# A nanobody against archaeal elongation factor 1-beta

Our starting design was a nanobody of 118 residues, modelled against strands and loops of an archaeal elongation factor 1-beta. Every structure and binding outcome here came from computation, and none was measured.

The target sequence: MEEMMMGKVLMTVKVFPVSTEVSLDQLLEKIKGSLPDGAELHSSEKVPIAFGLSALRVNVLVPEEEKAATQVEKAITSIEDVSEIEVEMVRRT

The starting nanobody: QWQLVESGGGLVQAGGSLRLSCTASGFISSLFIIGWYRQTAGNEREWVAFITRRGRIEYADSVKGRFTISRDNAKNTVYLQMNSLKPEDTAVYYCATLESYHATELSWGQGTPVTVSS

Structure prediction before any mutation:
Amino acid sequence: MEEMMMGKVLMTVKVFPVSTEVSLDQLLEKIKGSLPDGAELHSSEKVPIAFGLSALRVNVLVPEEEKAATQVEKAITSIEDVSEIEVEMVRRT
Amino acid sequence: QWQLVESGGGLVQAGGSLRLSCTASGFISSLFIIGWYRQTAGNEREWVAFITRRGRIEYADSVKGRFTISRDNAKNTVYLQMNSLKPEDTAVYYCATLESYHATELSWGQGTPVTVSS
């Protein structure tokens, strides 16, 4: 029985803003506020892309539950300043 | 690797216009970002204009109102219309693309030189 193993999954998502004018600091706060219950921001970094555009790479801890990662994806893509996201990695901690 | 071929560079007097073209080896509608950089002697390449897959267009402040980027998906070509050219616009112009979310490096064309004489 593995229920005592914490059951956490680390999800790495690259978040692309709609334009170079989007404040990544403000976007990060919007991401934090959008996360479903049980999900939490572990860390983040700004990633230069090209053409003066940067993305925000976020690491999110989610419960090892059905649809937890999908709920995070939907929450982040629903933010007005987000153009696209890419899930780069999903792994058990 | 993506291949990009630029054309349309040349010599033009200040106040004149040029239209640069960039033809890609694959469907440009699938590219995440495609656009133009320029490089003057002794300096790093600087971005000029880009268009994203979703159609967002942005320009560097130094060219806003004078340059227009566009794409023609049927011809698989991106254009840079350069109007009201100034001697400061003299550079080698490069087409560049970031093909996907996973790509960490731009793919570059060979460059097309533009000289704006006073």

I number each chain sequentially, rather than by an antibody scheme. The binder's Ile33, Tyr37, Trp47, Phe50 and Leu106 gathered around the target's Phe51. Binder Phe32 and Tyr101 lay against target Phe16 and Glu84. In CDR2, the second binding loop, Arg53 and Arg54 formed salt bridges with that same glutamate, while Glu58 hydrogen-bonded to target Thr20.

## CDR2 and its neighbours

Each variant was compared with the incumbent, the best design up to that point. The E58D variant was predicted to bind about as tightly as the start, which stayed in place. The shorter acid kept the hydrogen bonds to the side chain and backbone of target Thr20, and binder Trp47 took over the packing there. The aspartate also sat near the like charge of target Glu21.

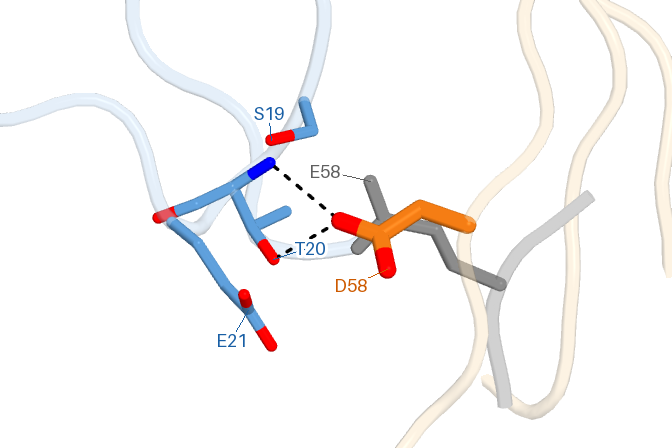
E58D beside target Ser19, Thr20 and Glu21, with the old side chain gray, the new one orange and target residues blue. These views use one predicted model apiece and draw its polar contacts as dashes; a bond that most other predictions lack is treated as absent in the text.

If I had to sum up the prediction for R54H+L106F in a word, it'd be worse. Binder Arg54 had paired with target Glu84, and Leu106, in CDR3, had rested on target Ala50 and Phe51. The variant could not be placed reliably, so a lost charge and an oversized ring were only possible explanations.

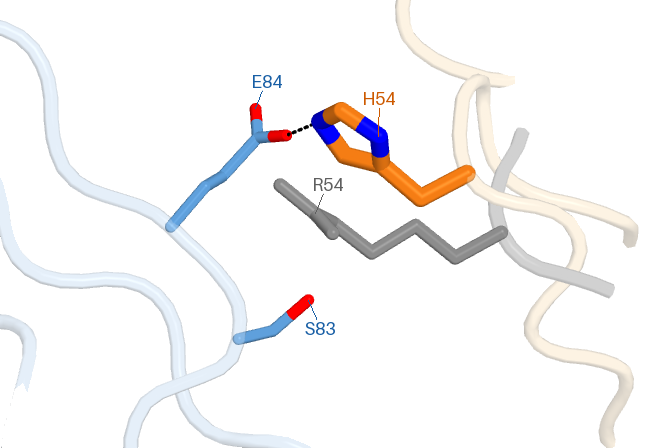
R54H beside target Ser83 and Glu84.

In terms of predicted binding, E58I was a step backward from the incumbent. Its position on the target was uncertain, but an isoleucine side chain cannot make the hydrogen bonds that glutamate had made to target Thr20, and I suspect that mattered.

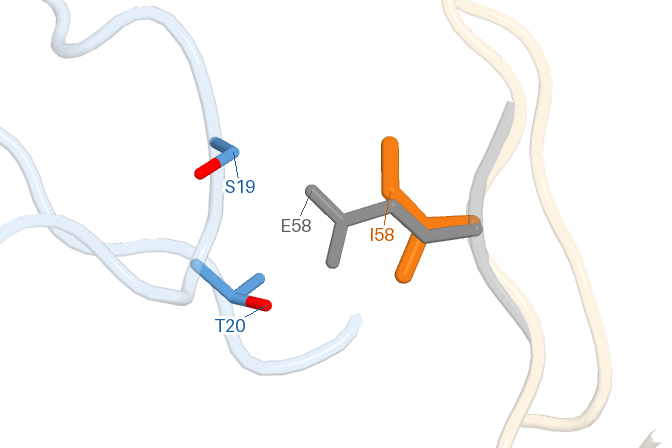
E58I laid onto the earlier design's pose, beside target Ser19 and Thr20.

Swapping in F50Y left an equally good binder in the model, and the incumbent stayed. This CDR2 ring still met target Phe51 but traded Thr20 for Leu53, while binder Leu106 lost touch with Phe51. The added hydroxyl seemed tolerated, without any net benefit.

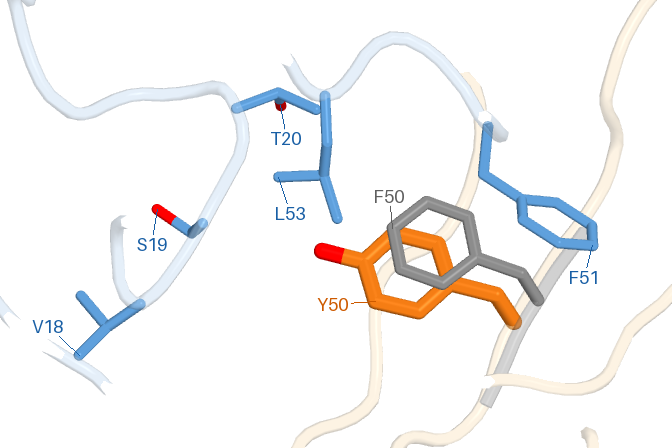
F50Y among target Thr20, Phe51 and Leu53.

Bottom line on F32I+F50I: poorer predicted binding. Binder Phe32, in CDR1, had covered target Phe16 and Glu84, and binder Phe50 had met target Thr20 and Phe51. Smaller, branched side chains may have filled those spaces less well, but no trustworthy pose emerged, and neither edit was tested alone.

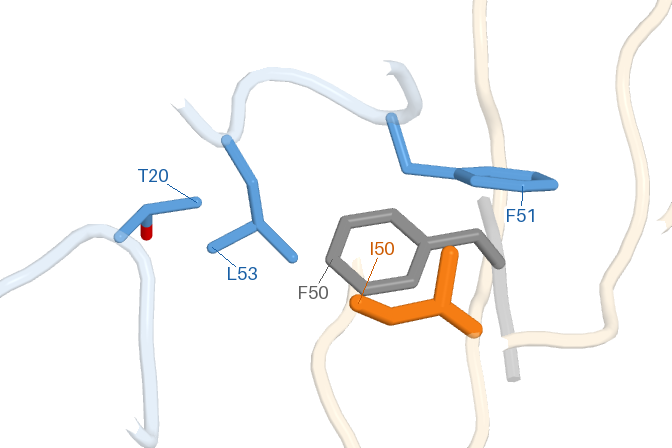
F50I beside target Thr20, Phe51 and Leu53.

The R56N variant was predicted to bind more tightly than the incumbent, and it was carried forward. The long arginine in CDR2 had only grazed target Val18, whereas asparagine settled against it. A compact, neutral side chain probably fitted more easily beside that small hydrophobic residue.

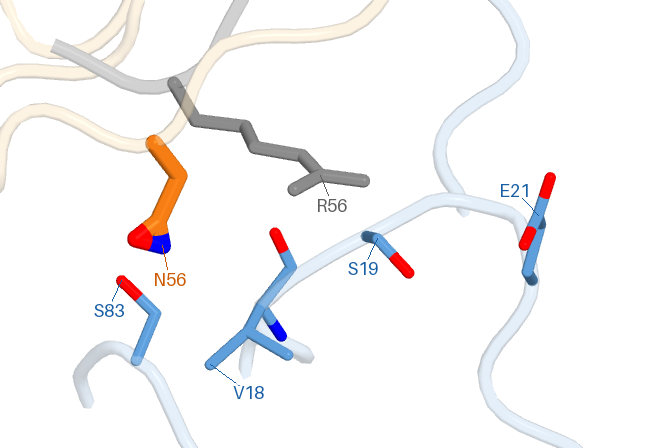
R56N among target Val18, Ser19, Glu21 and Ser83.

My word for the computed result of I33W+T52I would be worse, and by a wide margin. Binder Ile33, in CDR1, had leaned on target Phe51, while Thr52, in CDR2, had no lasting contact. Tryptophan might have crowded the cluster around Phe51, though without a dependable pose I could not assign the damage to either edit.

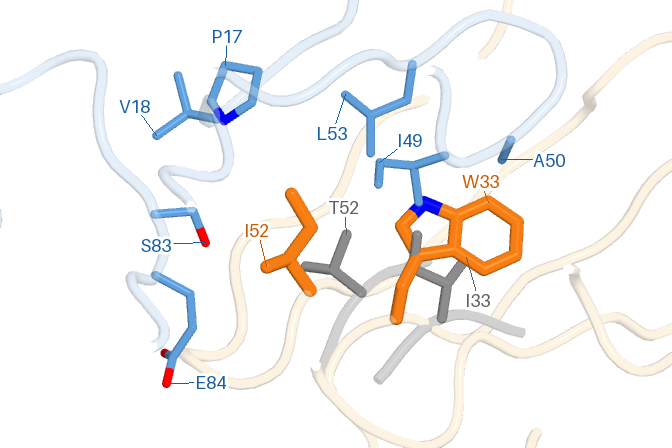
I33W+T52I with target Val18, Ala50, Leu53 and Ser83.

For predicted binding, R54L+A96G was a step backward. In this incumbent, binder Arg54 hydrogen-bonded to the backbone of target Ser83 and lay against Glu84. Leucine kept the packing but had no side-chain donor for the bond. Framework position 96 only brushed target Phe51 before and after, so the missing bond was the visible suspect, although glycine could also have loosened the framework.

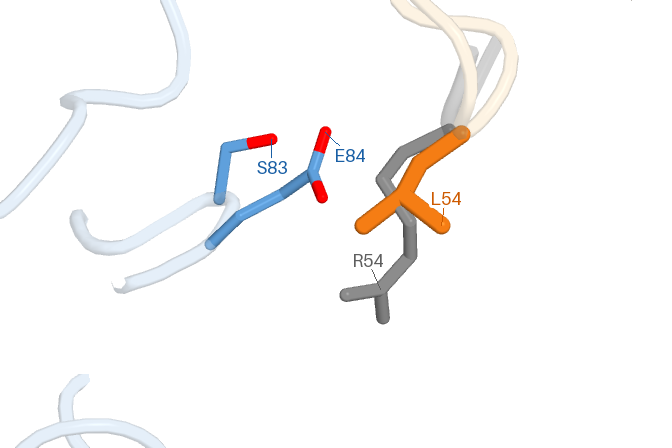
R54L beside target Ser83 and Glu84.

Swapping in E58Y left a far weaker binder, by prediction. Tyrosine reached target Val18 and Ser19 and even bonded to the Val18 backbone, but it abandoned Thr20. Binder Asp61 also came near the like charge of target Glu21. The new contacts apparently could not replace the hydrogen bonds to Thr20.

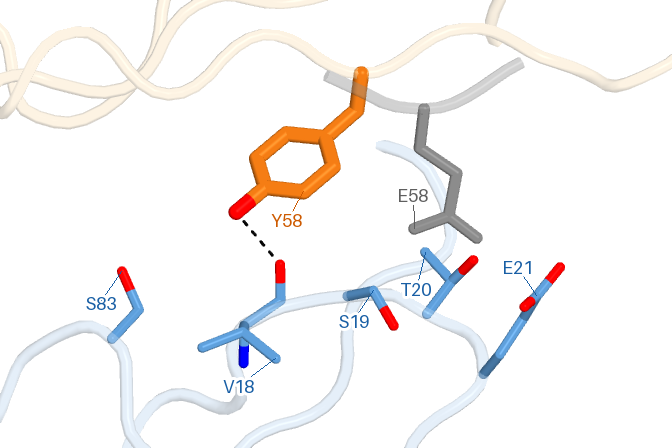
E58Y among target Val18, Ser19, Thr20 and Glu21.

## The target's strands and its Thr20 loop

The bottom line on T52N+Y101P was improved predicted binding, and both edits joined R56N in the incumbent. Binder Asn52 made a hydrogen bond to target Ser83 that threonine had not. In CDR3, Pro101 preserved the packing against target Phe16 and Glu86 and the backbone bond to Lys14, while elsewhere binder Phe50 let go of target Thr20. The gain could have come from the new bond, a loop stiffened by proline, or both.

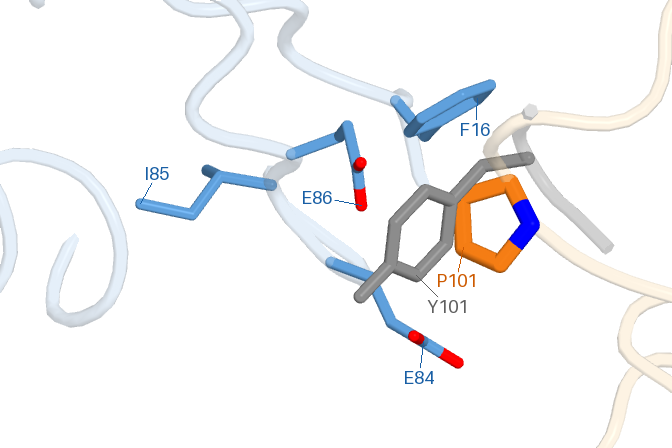
Y101P beside target Phe16, Glu84 and Glu86.

The E58D variant of this new incumbent was predicted to bind more tightly, and the edit was kept. Aspartate held the hydrogen bonds to target Thr20, gave up Ser19 and remained near Glu21, while binder Trp47 gained contact with Thr20. Perhaps the shorter acid let that loop sit more snugly. But the Trp47 contact had also appeared when this same edit was neutral, so the contacts did not explain why the background mattered.

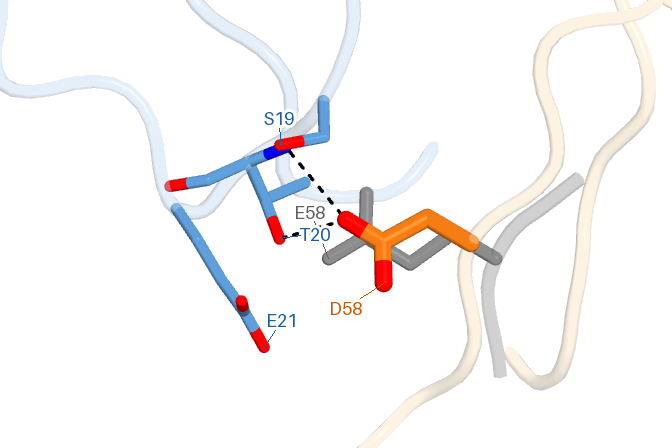
E58D beside target Ser19, Thr20 and Glu21.

In a word, the prediction for S30D+H102S was neutral, and neither edit was retained. Position 30, in CDR1, had no persistent target contact with either side chain. Position 102, in CDR3, by now only skimmed target Lys14 and Glu86, and serine did the same.

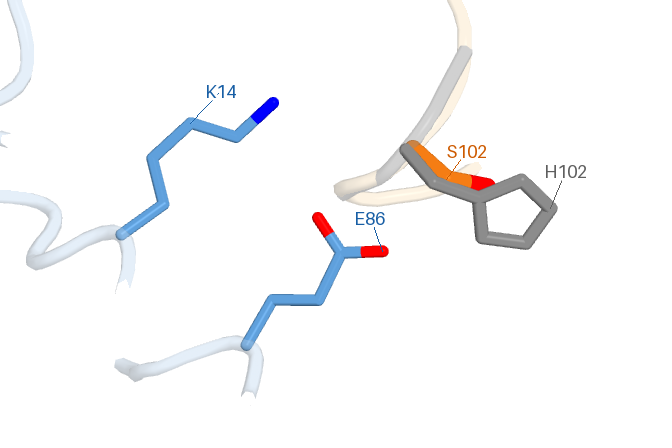
H102S beside target Lys14 and Glu86.

## CDR1 and CDR2 facing the target's acids

In terms of computed binding, F32K+I33V was a large step backward. Binder Lys32 still touched target Phe16 and Glu84 and added a salt bridge to the latter. Binder Val33 still reached target Phe51, and Phe50 picked up target Leu53. However, binder Arg53 lost its packing on Glu84, Asn56 its hydrogen bond to target Ser83, and Pro101 its backbone bond to target Lys14. Together, the edits seemed to unsettle more than the salt bridge repaid.

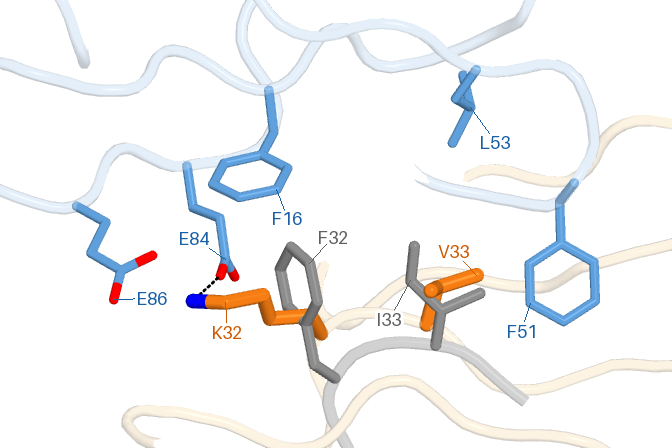
F32K+I33V among target Phe16, Phe51, Leu53 and Glu84.

Swapping in N52E+R53N left the nanobody a weaker predicted binder. Binder Glu52 bonded to target Ser19 and Thr20 instead of Ser83, bringing its charge near Glu21. Binder Asn53 kept neither the packing nor the salt bridge that arginine had made with target Glu84. The whole pose shifted, and binder Phe32 moved off target Phe16 and Glu84 onto Val18. I would infer that adding an acid while removing a base suited this acidic surface poorly.

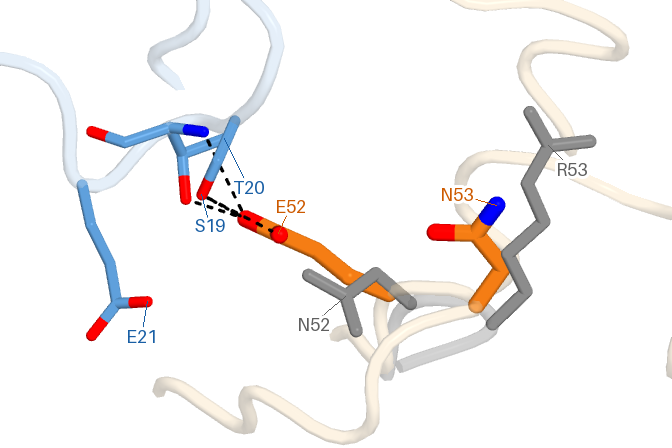
N52E+R53N beside target Ser19, Thr20 and Glu21, with the old binder laid onto the new pose.

Bottom line on N52S+D58K: much poorer predicted binding. Binder Ser52 scarcely reached target Ser83, and Lys58 exchanged the hydrogen bonds to target Thr20 for a salt bridge with Glu21. Binder Trp47 and Leu106 also lost contact with target Thr20 and Phe51, respectively. The edits were not separated, but the result fitted the idea that holding Thr20 mattered more than matching the neighbouring charge.

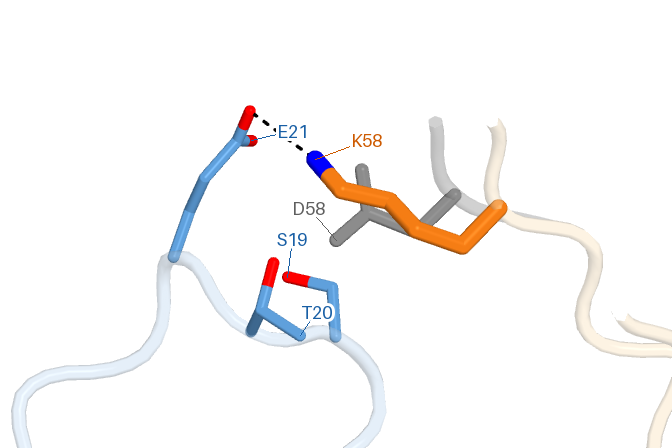
D58K beside target Ser19, Thr20 and Glu21.

The F32Y variant was expected to bind less tightly than the incumbent. Tyrosine lay against target Phe16 and Glu84 just as phenylalanine had, and binder Phe50 gained target Leu53, so the contacts did not account for the loss. One possibility was the cost of partly burying a hydroxyl with no partner.

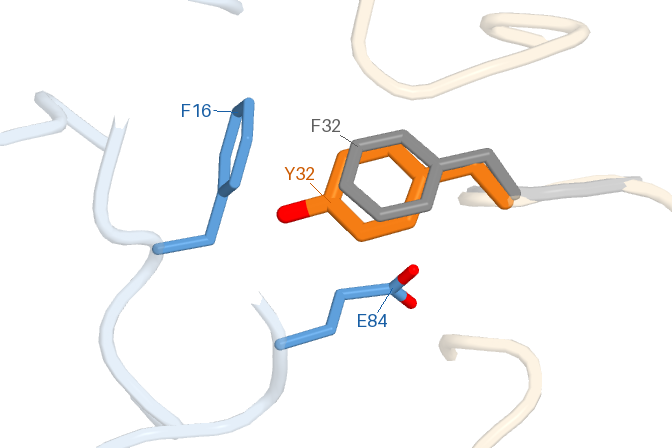
F32Y beside target Phe16 and Glu84.

If I had one word for F32R, it'd be worse, again as a prediction. Arginine kept contact with target Phe16 and formed salt bridges with Glu84 and Glu86. Yet binder Arg53 stopped packing against Glu84, and Pro101 came away from Phe16 and Glu86. Along with the other substitutions here, that suggested a plain, nonpolar ring fitted best among these neighbours.

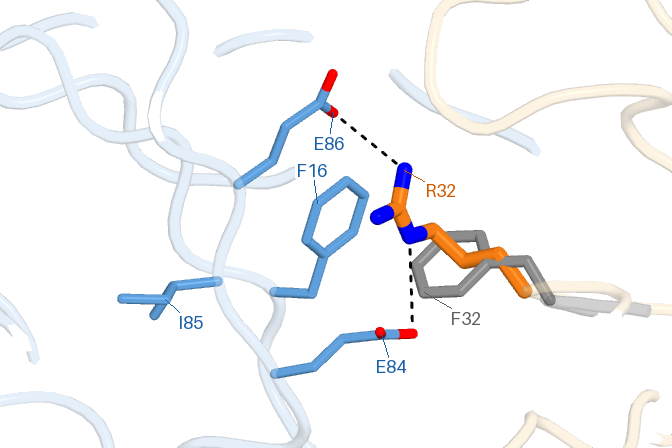
F32R among target Phe16, Glu84 and Glu86.

## The interface as a whole

The best design carried T52N+R56N+E58D+Y101P. It was predicted to bind far better than the start, and its interface was modelled with confidence.

Its sequence: QWQLVESGGGLVQAGGSLRLSCTASGFISSLFIIGWYRQTAGNEREWVAFINRRGNIDYADSVKGRFTISRDNAKNTVYLQMNSLKPEDTAVYYCATLESPHATELSWGQGTPVTVSS

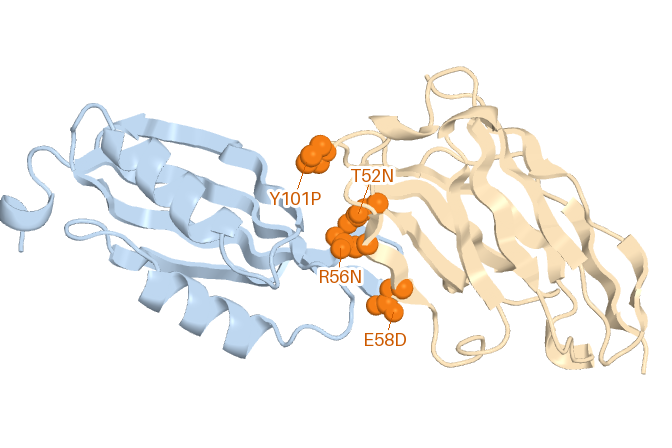
The whole final complex, with the target pale blue, the binder pale orange and the side chains that differ from the start as orange spheres.

So what did this target want? The predictions favored a design that enclosed target Phe51 with aromatic and aliphatic side chains, the binder's Ile33, Tyr37, Trp47, Phe50 and Leu106, with tyrosine tolerated at 50. Over target Phe16 they preferred phenylalanine at binder position 32, and accepted proline at 101 with its backbone bond to target Lys14.

In CDR2 they favored compact polar residues: asparagines at 52 and 56 by target Ser83, and an acid at 58, ultimately aspartate, bonded to target Thr20. Binder Arg53 and Arg54 stayed beside target Glu84, though each was changed only alongside another edit, and framework Lys64 paired with target Glu21.

The predictions went against variants that added bulk at binder positions 33 or 106, also tested only in pairs, gave up the bonds to target Thr20, or replaced binder Phe32. Even beside the target's acids, they did not favor a new salt bridge that came at the expense of existing packing and hydrogen bonds.